# Fitting an antibody to an Hpt domain

The target is an Hpt domain-containing protein from Salinimonas sediminis. The site is almost entirely helical, with greasy patches set among charged and polar side chains. Our binder is an antibody Fv. Every structure and outcome here is computed, and none has been checked by experiment.

Target sequence: MCFCRLTNVCIRLKQAAETNWRRPTNPLFVFLVENIMSELLPIWDQSGALQRLMNKEALLQRVLLMFLDQAEPRLMEIRADINQGRISQAKATTHMLKGSAGEVGAMRLHASLGRLEACLISEPARAADLYNTVAYNYQLFVNEAKHNA

Starting binder: VH: EVQLVESGGGVVQPGRSLRLSCAASGFFFNLHAMHWVRQAPGKGLEWVAVINESGRIKYYADSVKGRFTISRDNSKSTLYLQMNNLRAEDTAVYYCARERMGLGGSYGEFDLDLDYWGQGTLVTVSS VL: QSVLTQPPSVSAAPGQKVTISCSGSSSLSDDSSVSWYQQLPGTAPKLLIYDNDLRPSGIPDRFSGSKSGTSATLGITGLQTGDEADYYCGTADKSLNRGVFGGGTKLTVL

This is the structural model for those sequences.
């Protein structure tokens, strides 16, 4: 369904550009573009992950299992640290999980973790909303991995 | 931290009903299959039921099939067990347990690898 | 009828090794995934081993699992008095769509 709706993504990009084309530093415009562009990424880039692991399918399976076992507790740590104002800890955990997400090919999750990491430094008031996007992308990845592994 | 807290146990007469609840926190509840496991006093563990992540697929032990109904509300992170037509042999501590997240397997399959357990709620069926 | 058979009890001295067997000719096959649980007195069970031989985070490597055919084994080395507990094996019987636990084994550390 999402792939059949690429024109909808293009319409949303046109709307964002028309609203803020001449002011690319507008925070709303940057936010809208980043969210639209992340929807173009695969939920799981399995072939890219395999290539980075020298096409060893058994190794990818082990790395993916390790990721799934560890990611959920780390996401709960990030949420707790954001809620309690422990921004430096939240950033460190976000950075580490971002690396792991990239390794397994969780591209939407990786991108949203990157946005959360940057936000924790510059705009911590947005952290809770960006965390919700991260949590949503994690759930998308888990469902994709369970169906296609 | 993962927490599972059972409630709803008590003393009831045979033939009556009870509804157990399990409040879950500290994890993405909708990503885990959930189980009920019971233990009669001085006895071993007996698996009771499983419900998958969406709540659409449910399996039961023969000893409870037709009398017990497992359900979940993912918006409330809560697991339920409706127990009807209770019998003396249903007397047990009832545990809520989370299935570990895994890869692969066919649609409708589950594993018995229960990585977190509540502390249980006692159900006593006595006349 | 899904049945996993365990010895009712085993014992060994501190520092020794013990094994606990779990067999089920109808419930275990080459594709089965066996898990092991420790239940200390008055507490809920705790997962020790899943998928035949894997340890969850926080379980020391002196706990080990193996499976061959219709039999599985939990190994515990370097026994400590705190290991005195009931131990259960479990599996999903996928042909009957049921979870199955063994009858349990009481470990006594003498």
């Amino acid at each position: 369904m999402c792939f059949c709706r690429l024109t909808n993504v293009c319409i949303r990009l046109k709307q964002a550009a028309e609203t803020n084309w001449r002011r690319p530093t507008n925070p709303l415009f940057v936010f809208l573009v980043e969210n639209i562009m992340s929807e173009l990424l695969p939920i799981w880039d399995q072939s890219g992950a395999l290539q980075r692991l020298m096409n060893k399918e058994a190794l990818l399976q082990r790395v993916l299992l390790m990721f799934l076992d560890q990611a959920e507790p780390r996401l709960m740590e990030i949420r707790a640290d954001i809620n309690q104002g422990r921004i430096s800890q939240a950033k460190a955990t976000t950075h580490m999980l971002k690396g792991s997400a990239g390794e397994v090919g969780a591209m939407r999750l990786h991108a949203s973790l990157g946005r959360l990491e940057a936000c924790l430094i510059s705009e911590p008031a947005r952290a809770a909303d960006l965390y919700n996007t991260v949590a949503y992308n994690y759930q998308l990845f888990v469902n994709e991995a369970k169906h296609n592994a | 931290e993962v927490q599972l807290v059972e409630s709803g146990g008590g003393v009831v007469q045979p033939g009556r009903s009870l509804r157990l609840s399990c409040a879950a926190s500290g994890f993405f509840f909708n990503l885990h299959a959930m189980h009920w496991v019971r233990q009669a006093p001085g006895k071993g563990l007996e698996w009771v039921a499983v419900i998958n992540e969406s709540g659409r697929i449910k399996y039961y032990a023969d000893s409870v099939k037709g009398r017990f109904t497992i359900s979940r509300d993912n918006s409330k992170s809560t697991l339920y067990l409706q127990m009807n037509n209770l019998r003396a042999e249903d007397t047990a501590v009832y545990y809520c347990a989370r299935e570990r997240m895994g890869l692969g397997g066919s649609y409708g399959e589950f594993d018995l690898d229960l990585d977190y357990w509540g502390q249980g709620t006692l159900v006593t069926v006595s006349s | 009828q899904s049945v996993l058979t365990q010895p009712p009890s085993v014992s060994a001295a501190p520092g020794q090794k013990v094994t606990i067997s779990c067999s089920g000719s109808s419930s275990l096959s080459d594709d089965s995934s066996v898990s092991w649980y420790q239940q200390l007195p008055g507490t809920a069970p705790k997962l020790l081993i899943y998928d035949n031989d894997l340890r969850p985070s926080g379980i020391p490597d002196r706990f080990s699992g193996s499976k061959s055919g219709t039999s599985a084994t939990l190994g515990i080395t370097g026994l400590q008095t705190g290991d005195e507990a009931d131990y259960y094996c479990g599996t999903a019987d996928k042909s009957l769509n049921r979870g199955v636990f063994g009858g349990g084994t009481k470990l006594t550390v003498l």

Numbering runs sequentially along each chain, not by an antibody scheme. At the start, heavy-chain CDR-H1 lies against target E72, Y138 and Q139, while CDR-H3 reaches target L65, D69 and K146. Each mutant is built on and compared with the incumbent, the best design so far.

## The heavy-chain loops

For heavy-chain M101N, L103V and G105L, all in CDR-H3, the model expects binding to rise. N101 keeps methionine's packing on target V142 and K146 and adds a hydrogen bond to K146. The smaller V103 trades target L68 and A149 for Q61, still touching L64 and L65.

Where glycine had no steady contact, L105 packs on target K146, bonds to it backbone to backbone, and hydrogen-bonds to H147. Heavy-chain G104 gains a backbone bond to target A145, and light-chain D51 and D53 engage target L65 and R62. The loop seems better seated, though no single swap can claim the credit. This mutant becomes the incumbent.

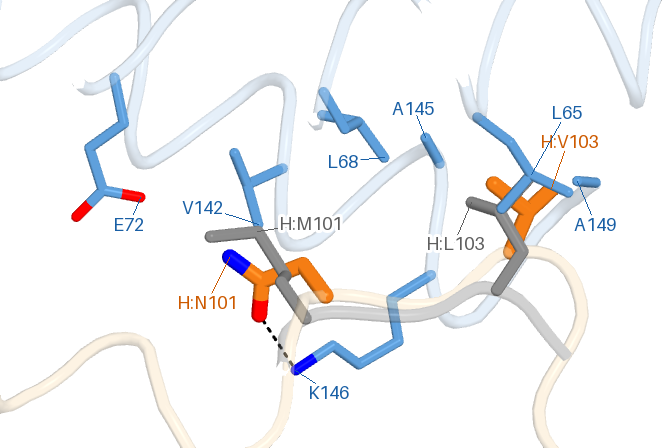
Heavy-chain L103V and M101N near target L65, V142 and K146, with old side chains gray, new ones orange and the target blue. The close-ups each come from a single predicted structure, whose polar contacts are dashed; the discussion ignores those that don't recur across predictions.

What heavy-chain F28L, N101D and G102Y do to predicted binding is weaken it sharply. No reliable pose emerges, so only the old contacts offer clues. The F28 ring in CDR-H1 spans target E72, L75, M76, A135 and Y138, more than leucine is likely to cover. Aspartate brings charge beside target V142, and tyrosine may crowd a spot where glycine only grazes the target.

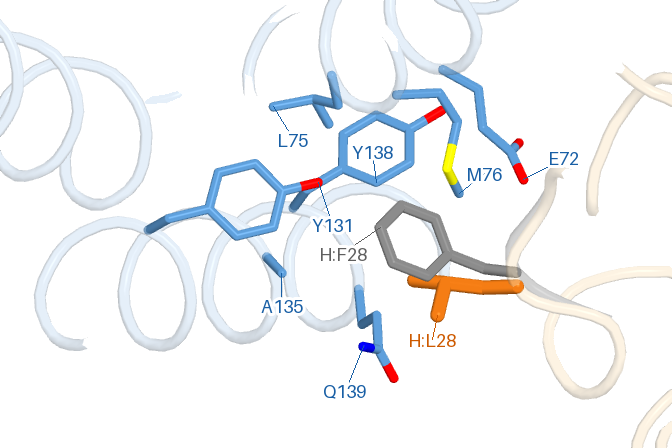
Heavy-chain F28L, laid onto the incumbent's pose, with target E72, M76 and Y138.

Heavy-chain L31I, in CDR-H1, is predicted to enhance affinity. Isoleucine packs on target Y138, Q139 and V142 as leucine does, and adds a backbone hydrogen bond to K146. Leucine makes that bond in the starting design, so the contacts explain little; branching nearer the backbone may simply fit better. I31 is carried forward.

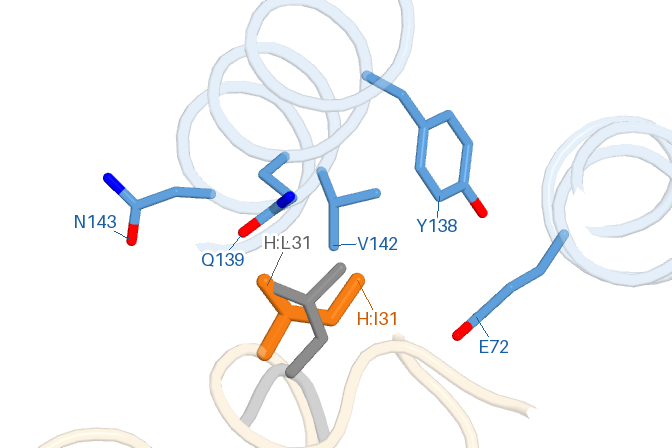
Heavy-chain L31I beside target Y138, Q139 and V142.

## Around target L65, D69 and K146

With light-chain P56R, in CDR-L2, the modelled association is on par with the incumbent's. Proline only brushes target D69, and arginine finds no steady partner. A nearby opposite charge does not guarantee a salt bridge, and P56 stays.

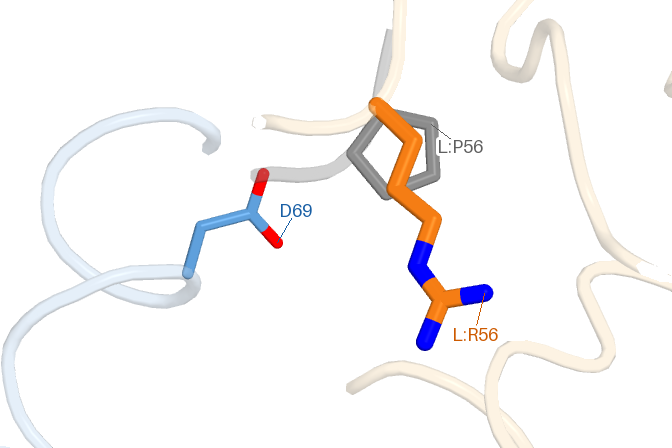
Light-chain P56R near target D69.

With heavy-chain N101W, G104R and L105I, the binder is expected to bind much less tightly. W101 adds packing on target L68 but loses the hydrogen bond to K146. R104 touches target A149 and gives up glycine's backbone bonds to A145 and K146, while I105 holds K146 but drops H147. Glycine can adopt backbone angles that other residues resist, so its loss is a plausible culprit, though unproven.

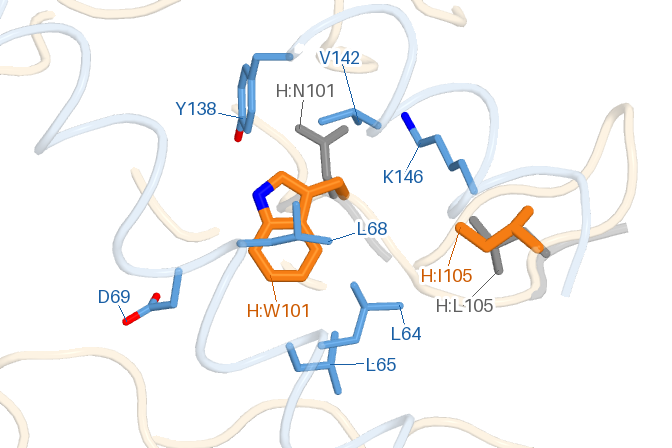
Heavy-chain N101W and L105I with target L68, V142 and K146.

For heavy-chain F27R with light-chain D51M and P56E, the model expects binding to fall steeply, and it cannot settle on a pose. Of the three original residues, only D51 makes real contact, against target L65. Glutamate at 56 could repel target D69, and replacing F27 could unsettle CDR-H1, but the effects cannot be separated.

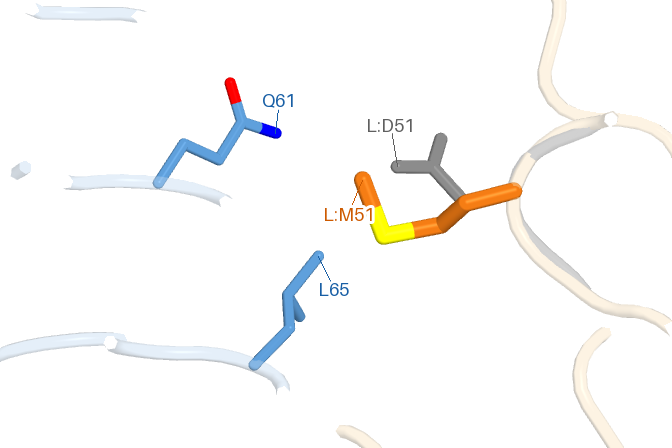
Light-chain D51M, overlaid on the incumbent's pose, near target Q61 and L65.

Heavy-chain R100K and N101L with light-chain P56A leave predicted binding about as it is. Lysine preserves arginine's salt bridge to target D69. L101 exchanges target K146 for packing on L68, A56 has no steady contact, and light-chain S57 loses its backbone bond to D69. Gains and losses may cancel, and the incumbent stays.

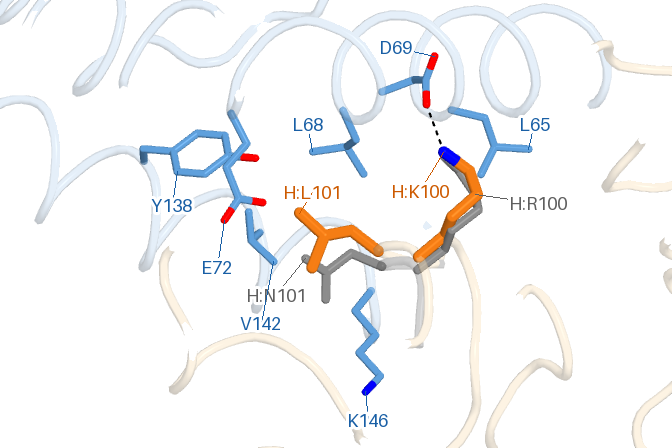
Heavy-chain N101L and R100K with target L68, D69, V142 and K146.

Heavy-chain R100K with light-chain Y50F and S57R is a predicted gain in affinity. K100 again pairs with target D69. In the framework, F50 packs on target L65, which tyrosine only skims; shedding the hydroxyl may suit that greasy neighbor. R57 in CDR-L2 keeps serine's backbone bond to target D69, packs on Q70 and reaches E77 for a new salt bridge.

Elsewhere, heavy-chain E53 gains a hydrogen bond to target H147 as L105 loses its own, and a little packing is lost. All three swaps enter the incumbent.

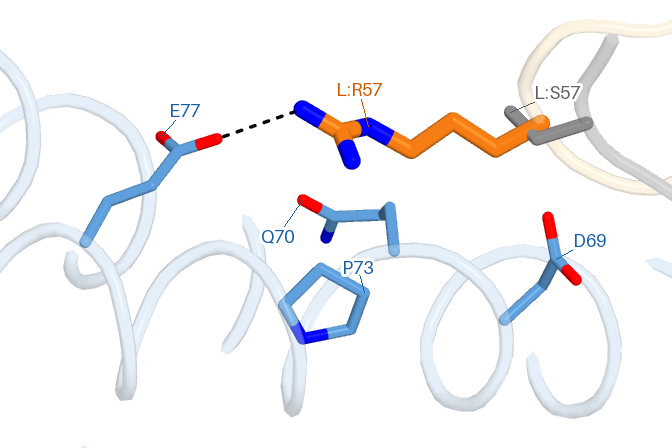
Light-chain S57R with target D69, Q70 and E77.

## Across the CDR-H1, CDR-H3 and light-chain contacts

For heavy-chain N101H, the modelled association roughly matches the incumbent's. Histidine leaves target K146, packs on L68 and V142, and hydrogen-bonds to E72 and Y138. Heavy-chain I31 and E53 each lose a hydrogen bond, so this looks like an even trade. N101 remains.

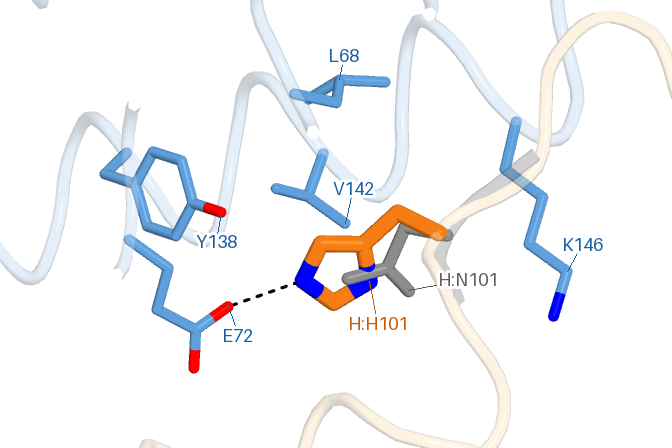
Heavy-chain N101H among target L68, E72, Y138 and K146.

With heavy-chain I31L and K100R and light-chain R57S, all reversions, the binder is expected to bind less tightly. L31 keeps isoleucine's contacts, and R100 retains target D69 while adding a bond to the L65 backbone. Serine, however, cannot reach target Q70 or E77, and light-chain F50 slips off L65. Those losses may contribute, alongside undoing the helpful swap at 31.

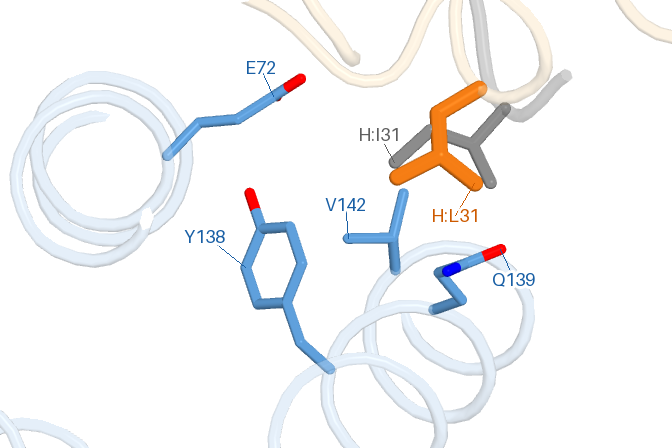
Heavy-chain I31L with target Y138, Q139 and V142.

For heavy-chain G26L and F28W with light-chain D53S, the model expects a large drop in binding, with no dependable pose. Tryptophan may overfill the space F28 occupies, and leucine may strain CDR-H1 where glycine just grazes target M76. Serine cannot replace D53's salt bridge to target R62. Any of these could be responsible.

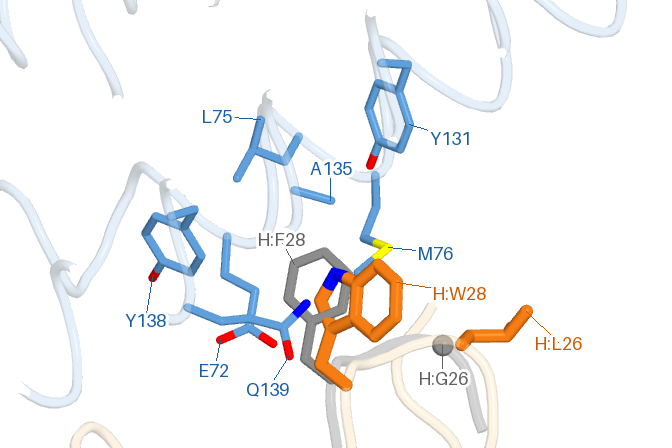
Heavy-chain F28W and G26L, placed on the incumbent's pose, near target E72, M76 and Y138.

Heavy-chain I31L and K100R with light-chain F50Y weaken predicted binding. L31 loses the backbone bond to target K146, R100 keeps D69, and Y50 makes only glancing contact with L65. Light-chain R57 also loses target E77, despite being unchanged. A few contacts return elsewhere, apparently too little to compensate.

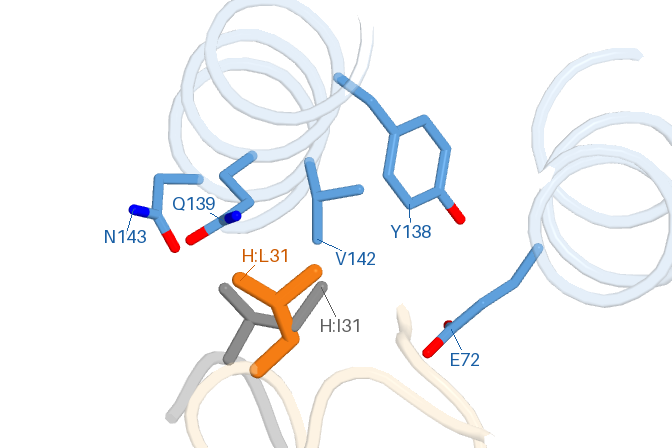
Heavy-chain I31L against target Y138, Q139 and V142.

Heavy-chain G102A and V103L with light-chain R57S are predicted to reduce affinity greatly, leaving no trustworthy pose. Serine would forfeit the bridge to target E77, but both it and L103 appear in earlier designs that do find a pose. Suspicion therefore falls on G102A, since even a methyl group might crowd the loop, though that swap is not isolated.

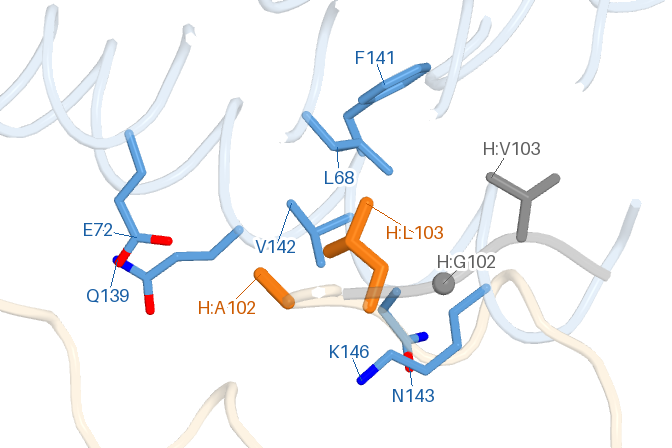
Heavy-chain V103L and G102A, superimposed on the incumbent's pose, with target L68, V142 and K146.

With heavy-chain L105Y, the binder is expected to bind about as tightly. Tyrosine keeps leucine's packing and backbone bond with target K146, suggesting that the exact side chain matters little. Heavy-chain V103 and light-chain F50 lose their packing on target L65, and the incumbent stands.

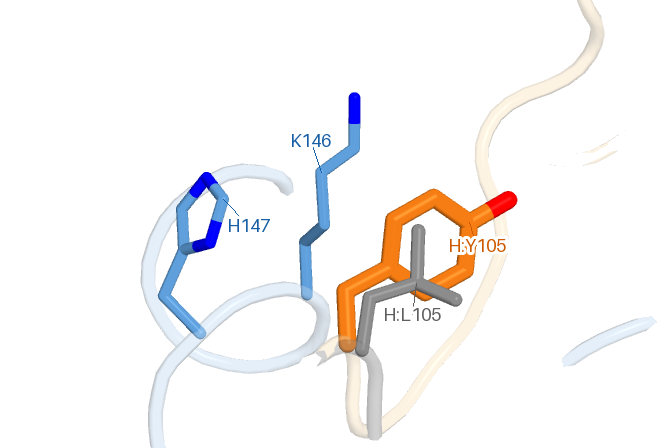
Heavy-chain L105Y beside target K146 and H147.

## What this target wants

The best design carries heavy-chain L31I, R100K, M101N, L103V and G105L, plus light-chain Y50F and S57R. Its predicted binding is far better than the start's, and its interface is modelled with confidence.

Final binder: VH: EVQLVESGGGVVQPGRSLRLSCAASGFFFNIHAMHWVRQAPGKGLEWVAVINESGRIKYYADSVKGRFTISRDNSKSTLYLQMNNLRAEDTAVYYCAREKNGVGLSYGEFDLDLDYWGQGTLVTVSS VL: QSVLTQPPSVSAAPGQKVTISCSGSSSLSDDSSVSWYQQLPGTAPKLLIFDNDLRPRGIPDRFSGSKSGTSATLGITGLQTGDEADYYCGTADKSLNRGVFGGGTKLTVL

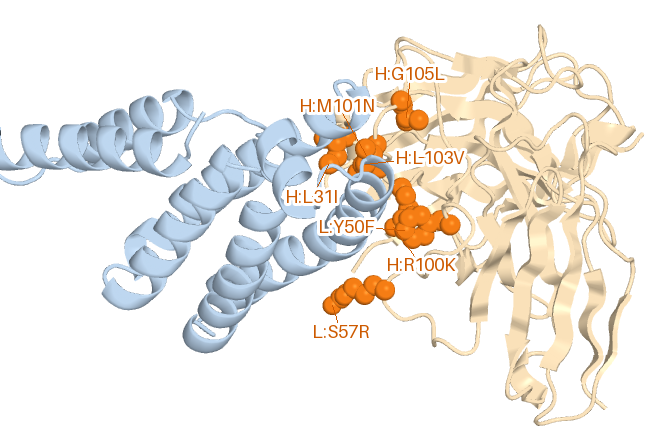
The final complex, with the target pale blue, the binder pale orange and the changed side chains as orange spheres.

The predictions favor hydrophobic cover on two patches. Heavy-chain F28 and I31 cover the one around target Y138, while heavy-chain V103 and light-chain F50 cover L65. Complementary charges flank them: heavy-chain K100 and E53 meet target D69 and K146, and light-chain D53 and R57 meet target R62 and E77. Heavy-chain N30 and H32 supply hydrogen bonds to target Q139 and E72, and G104 and L105 hold the target backbone at A145 and K146.

There is latitude at heavy-chain 101 (asparagine or histidine) and 105 (leucine or tyrosine), and arginine at light-chain 56 adds nothing. The predictions argue against returning to leucine at heavy-chain 31. They also caution against resizing heavy-chain F28, replacing heavy-chain G102 or G104, or removing light-chain D51 or D53, though each of those changes is tested only alongside others.